User: A tryptophan sits on one strand of the binding site in my target, a bacterial Zn-ribbon domain-containing OB-fold protein. What does this surface ask of a 76-residue minibinder?

Target sequence: MDKKRIPIQEGLFIEADSETGKSYLIGNRCRKCGLTAFPKTAVCPRCQIQDTMEEARFEGSGTLDSYSIVQAALPGFRQPSIQAYVNLDNGPKIWSLITGCEPVEGSLKLGMKMEMVIDRVRDDEEGNELISYQFKPAEN

Starting binder: SKPNIDKMTEKEFVEYVKEYKKDLVEGKVDIPMNKRQIETFLIPVVGEAKHFFNLSDKSIEELDKALDEAIEELNQ

Advisor: We can compare binder variants round by round, each against the running best. All the structures and binding effects here are computed predictions, not measurements.

User: Were the starting binder to carry Gly47Met, how would it fare?

Advisor: Likely better, so this becomes the running best. Gly47, in the binder's second helix, only grazes the target's Trp95, whereas methionine packs against it. A flexible, nonpolar side chain probably covers ring surface that glycine cannot reach.

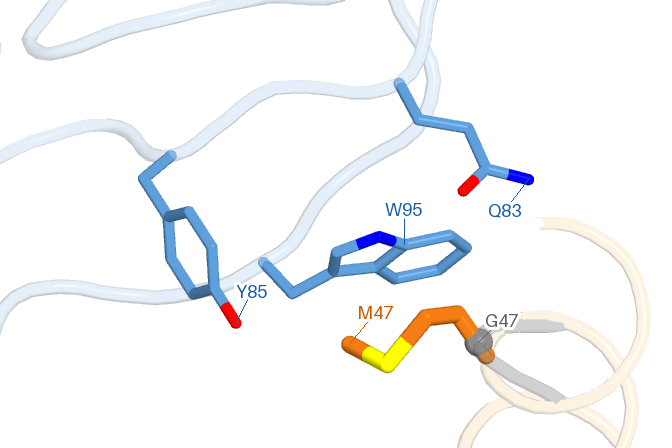
Gly47Met near target Gln83, Tyr85 and Trp95, with the old side chain gray, the new one orange and target residues blue. Here and below, any dashes link polar atoms that lie close in one sampled model; the text follows the consensus of the predictions, so the two can differ.

User: Characterise the effect of Lys2Glu on binding.

Advisor: Neutral in the prediction, and the running best stands. In its loop, Lys2 rests on target Pro75 and hydrogen-bonds to target Gln79. Glutamate only brushes that proline, which suggests these contacts contribute little.

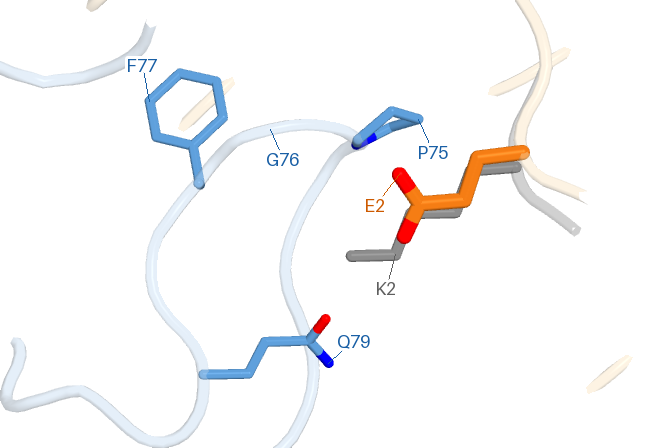
Lys2Glu beside target Pro75, Phe77 and Gln79.

User: If the running best acquires Phe52Met, which way does binding move?

Advisor: Sharply downward, most likely, so Phe52 stays. From the second helix, its ring nestles among the target's Ile8, Phe77, Trp95, Leu97, Val121 and Ser132. The methionine variant cannot be placed reliably on the target, so being nonpolar is apparently not enough for this pocket.

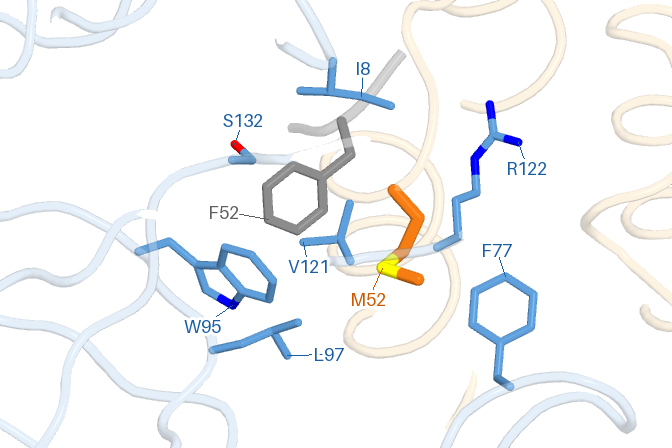
Phe52Met among target Ile8, Phe77, Trp95, Leu97 and Val121.

User: Is His51Tyr harmful or helpful to the complex?

Advisor: Neither, as modelled, and His51 remains. This second-helix residue leans on target Trp95. Tyrosine preserves that contact and also reaches target Pro39 without evident benefit, so either ring seems adequate.

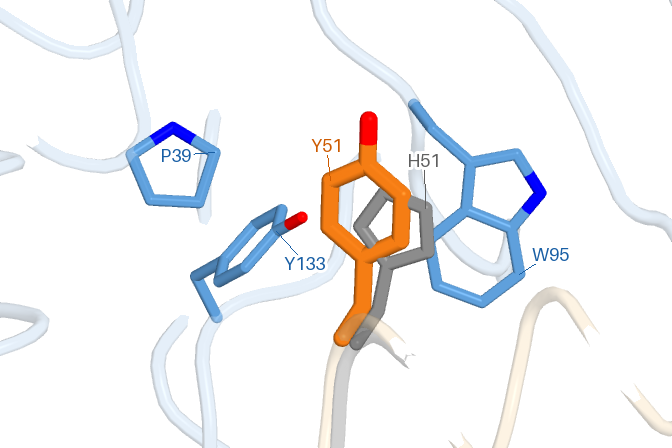
His51Tyr with target Pro39, Trp95 and Tyr133.

User: How would a binder carrying Glu48Asp compare with the running best?

Advisor: Likely worse, so Glu48 is retained. In the second helix, it touches target Ala73 and Phe77 and hydrogen-bonds to the backbone of target Leu74. Aspartate keeps the Phe77 contact but bonds to target Gln83 instead. One carbon shorter, it probably cannot reach the loop backbone.

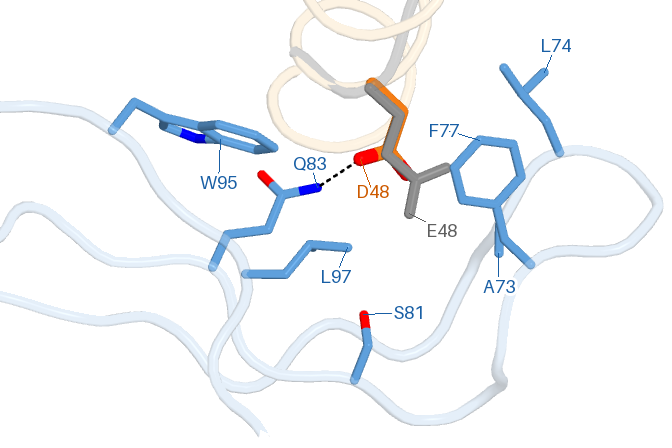
Glu48Asp with target Ala73, Leu74, Phe77 and Gln83.

User: What effect does Ile5Tyr have?

Advisor: Unfavourable: predicted binding suffers, and Ile5 stays. This loop residue lies against target Pro75 and Arg122. Tyrosine still meets the arginine but trades packing on the proline for a hydrogen bond to its backbone. Binder Asn4 and Lys7 lose their polar links to target Glu125, perhaps because the larger ring displaces the loop.

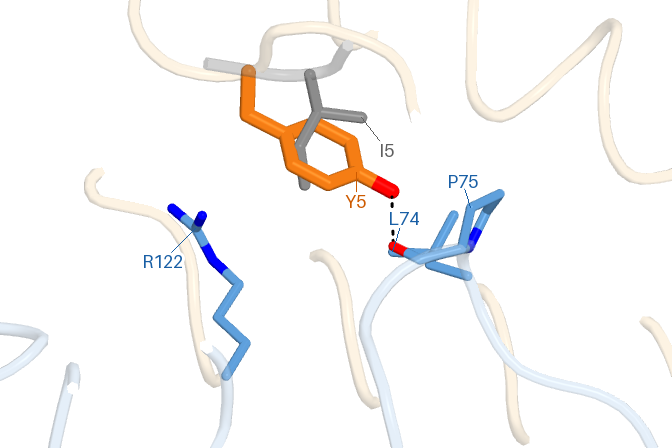
Ile5Tyr beside target Leu74, Pro75 and Arg122.

User: Suppose a round brings Ile31Asp and Pro44Gly together. Where does binding go?

Advisor: Upward, most likely, and both are carried forward. Binder loop position 31 has no stable target contact before or after. In the second helix, glycine gives up proline's contact with target Val70, which binder Phe41 picks up, and keeps the backbone hydrogen bond to target Gln83. Removing proline may ease the helix, but neither substitution can be credited alone.

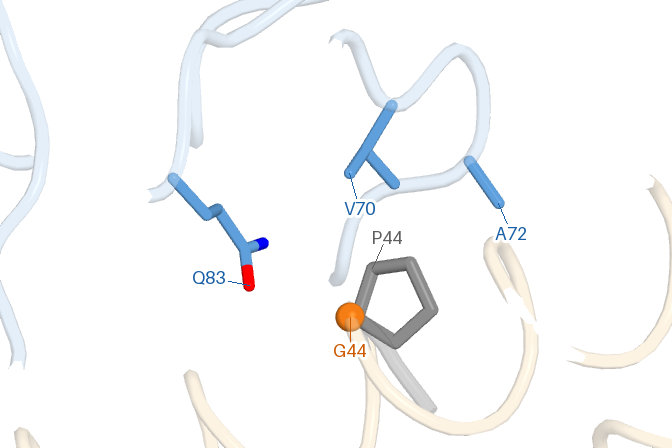
Pro44Gly near target Val70, Ala72 and Gln83.

User: Does Gly44Tyr help or harm the complex?

Advisor: It is predicted to be very harmful, so Gly44 stays. Glycine's backbone bonds to target Gln83, while the tyrosine variant has no dependable bound arrangement. The helix may lie too close to the target's strands to admit a ring.

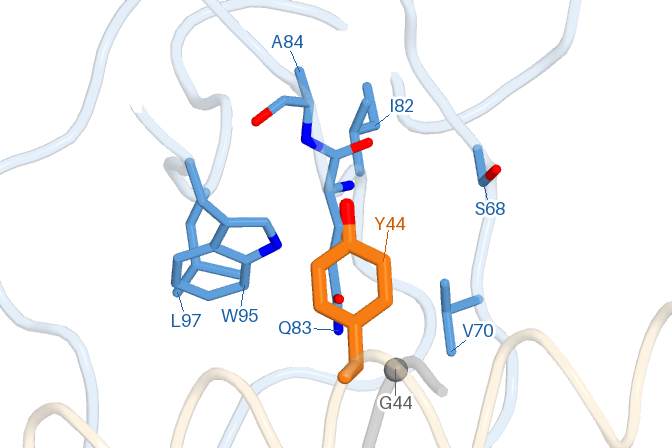
Gly44Tyr laid onto the earlier design's pose, near target Val70, Gln83 and Trp95.

User: Were the binder to carry Glu48Phe, how would it fare?

Advisor: Likely far worse, and it is set aside. Phenylalanine contacts target Leu74, Phe77, Trp95 and Leu97, but cannot make glutamate's hydrogen bond to the Leu74 backbone. Binder Gly44 also loses its bond to target Gln83. Together with aspartate, this suggests the position needs both reach and a polar tip.

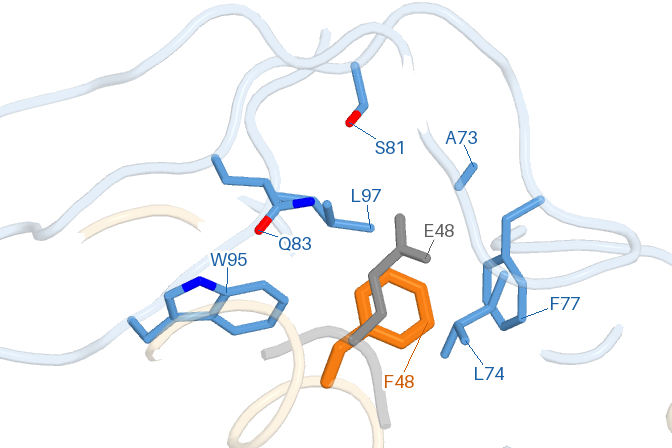
Glu48Phe among target Leu74, Phe77, Trp95 and Leu97.

User: Characterise the effect of Val45Trp.

Advisor: Strongly unfavourable in the prediction, so Val45 remains. From the second helix, valine sits against target Ala72 and Leu74; tryptophan meets Ala73 and Leu74 instead. Binder Tyr16 and Phe53 both lose that leucine, so despite new contacts elsewhere, the bulk appears to spoil the fit.

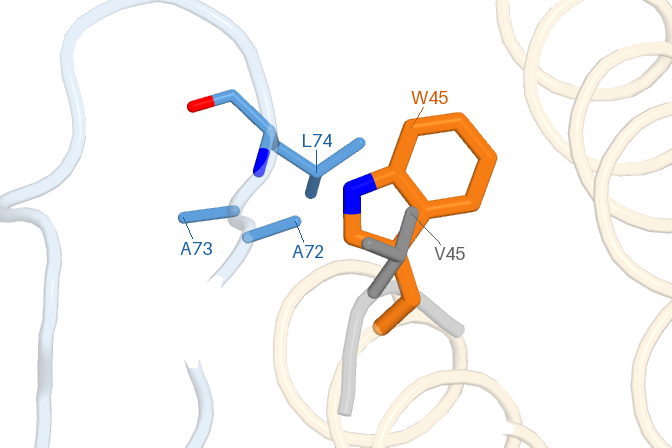
Val45Trp beside target Ala72, Ala73 and Leu74.

User: If the running best acquires Gly44Ser, which way does binding move?

Advisor: Downward, most likely, so glycine is kept. Serine touches target Val70 and Gln83, but the backbone hydrogen bond to Gln83 disappears. Even a small side chain may nudge the helix out of position.

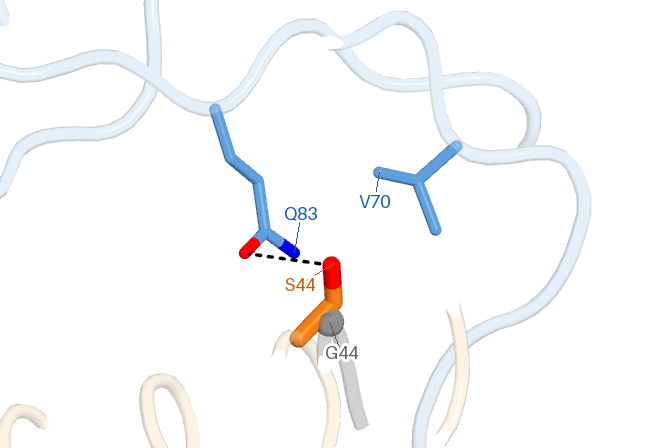
Gly44Ser with target Val70 and Gln83.

User: Is Gly44Asp harmful or helpful?

Advisor: Very harmful, as modelled, and the running best is unchanged. No trustworthy complex emerges to show what becomes of glycine's bond to target Gln83. Crowding would fit tyrosine, serine and aspartate alike, and burying a charge could add to the cost.

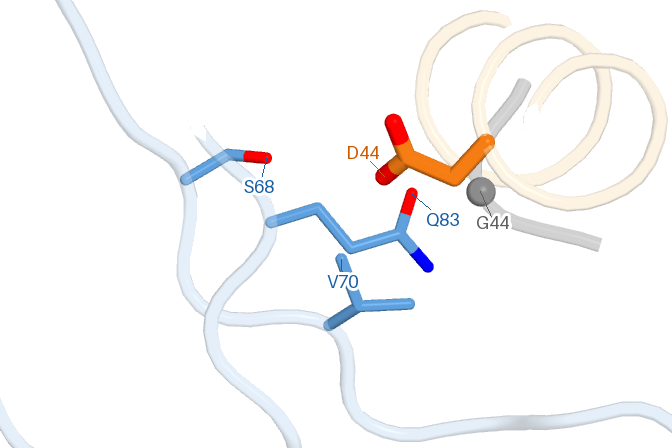
Gly44Asp near target Ser68, Val70 and Gln83.

User: How would the binder fare with Phe52Ser?

Advisor: Likely far worse, so Phe52 is kept. Of the target pocket that the ring occupies, serine reaches only Val121, and the binder shifts on the target. With the methionine result, this points to a need for a large, flat, nonpolar side chain.

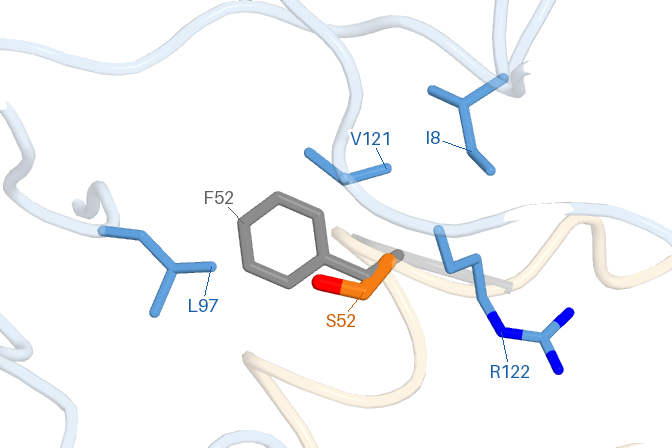
Phe52Ser, with the old binder laid onto the new pose, near target Ile8, Leu97 and Val121.

User: What does Phe53Glu do to binding?

Advisor: The expected effect is unfavourable, and Phe53 stays. In the loop after the second helix, it packs against target Leu74, Phe77 and Arg122. Glutamate forms a salt bridge with that arginine, which apparently does not repay the lost nonpolar packing.

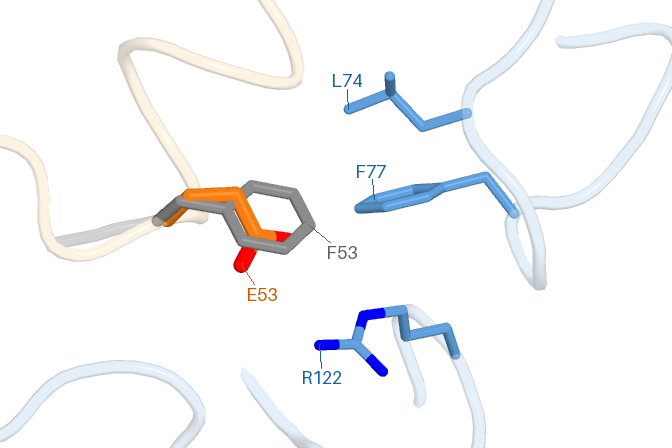
Phe53Glu with target Leu74, Phe77 and Arg122.

User: Suppose the running best acquires Phe41Ser. Where does binding go?

Advisor: Sharply upward, most likely, giving a new running best. Phe41, in the second helix, lies across target Val70, Gln71 and Ala72. Serine still touches Ala72 and hydrogen-bonds to the backbones of Gln71 and Ala72, while binder Met33 and Leu24 gain contacts with that pair. A small hydroxyl plausibly suits this exposed backbone and lets its neighbours approach.

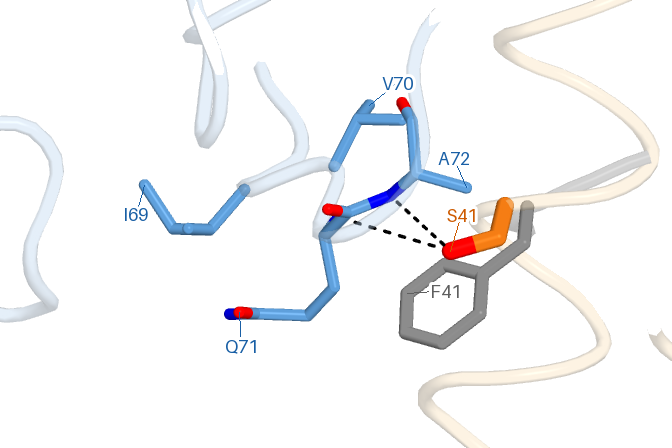
Phe41Ser beside target Val70, Gln71 and Ala72.

User: Does Asp23Glu help or harm the complex?

Advisor: Neither, by prediction, so Asp23 remains. Neither acid holds a target contact from this first-helix position, and the charge is conserved. Binder Lys2 and Asn4 gain hydrogen bonds to the target, with no apparent benefit.

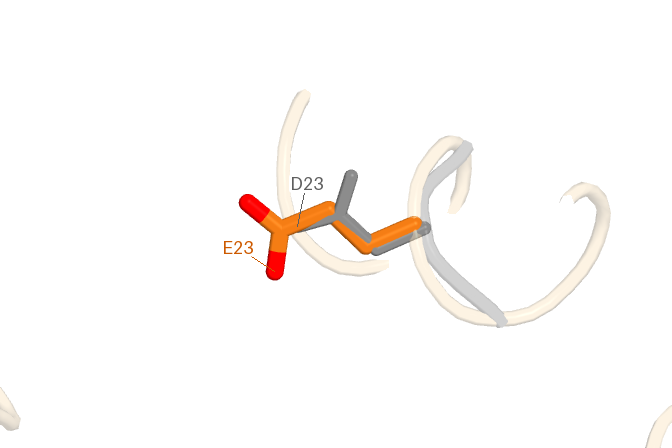
Asp23Glu, with no target residue close enough to be drawn.

User: Were the binder to carry Lys21Leu, how would it fare?

Advisor: Likely better, and it is carried forward. Neither lysine nor leucine engages the target steadily from this spot in the first helix. Elsewhere, binder Pro3 regains contact with target Pro75, and binder Asp6 no longer sits close to the like charge of target Asp124. These indirect changes do not clearly explain the gain.

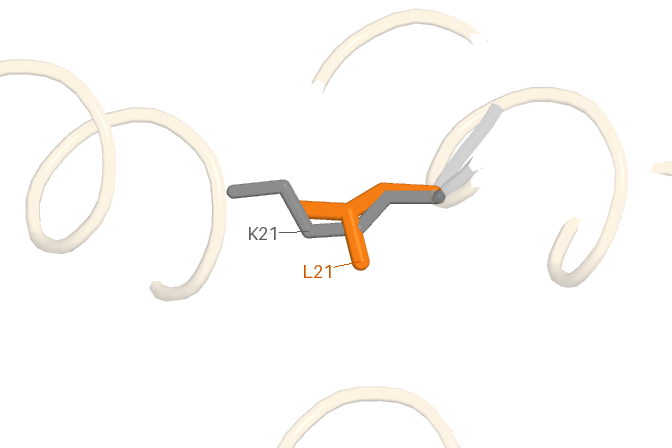
Lys21Leu, with no target residue near enough to be shown.

User: Which design ranks highest overall?

Advisor: The one combining Lys21Leu, Ile31Asp, Phe41Ser, Pro44Gly and Gly47Met. It is predicted to bind far better than the start, with a confidently modelled interface in which binder Asp31 now hydrogen-bonds to target Gln79.

Its sequence: SKPNIDKMTEKEFVEYVKEYLKDLVEGKVDDPMNKRQIETSLIGVVMEAKHFFNLSDKSIEELDKALDEAIEELNQ

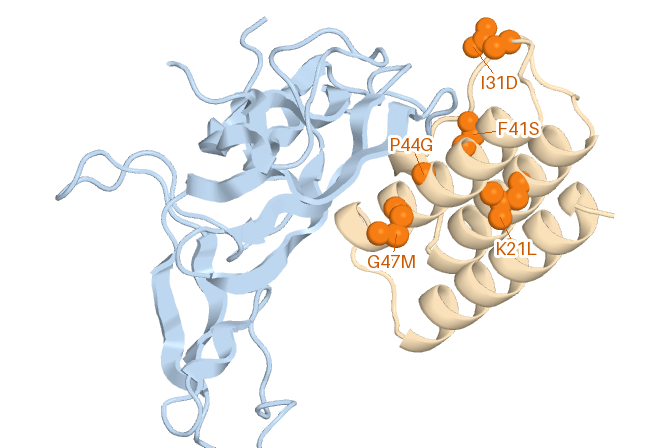
The whole final complex, with the target pale blue, the binder pale orange and side chains that differ from the start as orange spheres.

User: So what does this target want from a binder?

Advisor: The predictions favour an interface carried mainly by the binder's second helix. Its nonpolar contacts come from Phe52 in the pocket by target Phe77, Trp95 and Leu97, Met47 on that tryptophan, and a compact Val45 against target Ala72 and Leu74. Binder Ile5 and Phe53 add packing from the loops.

They also favour hydrogen bonds that involve backbone: a small, polar Ser41 for target Gln71 and Ala72, a full-length Glu48 for target Leu74, and Gly44, with no side chain in the way, for target Gln83. Away from the interface, leucine is preferred to lysine at binder position 21, for unclear reasons.

On the binder, the predictions argue against adding a side chain at 44, placing bulky rings at 5, 41 or 45, shortening Glu48 or making it nonpolar, and giving up the rings at 52 and 53.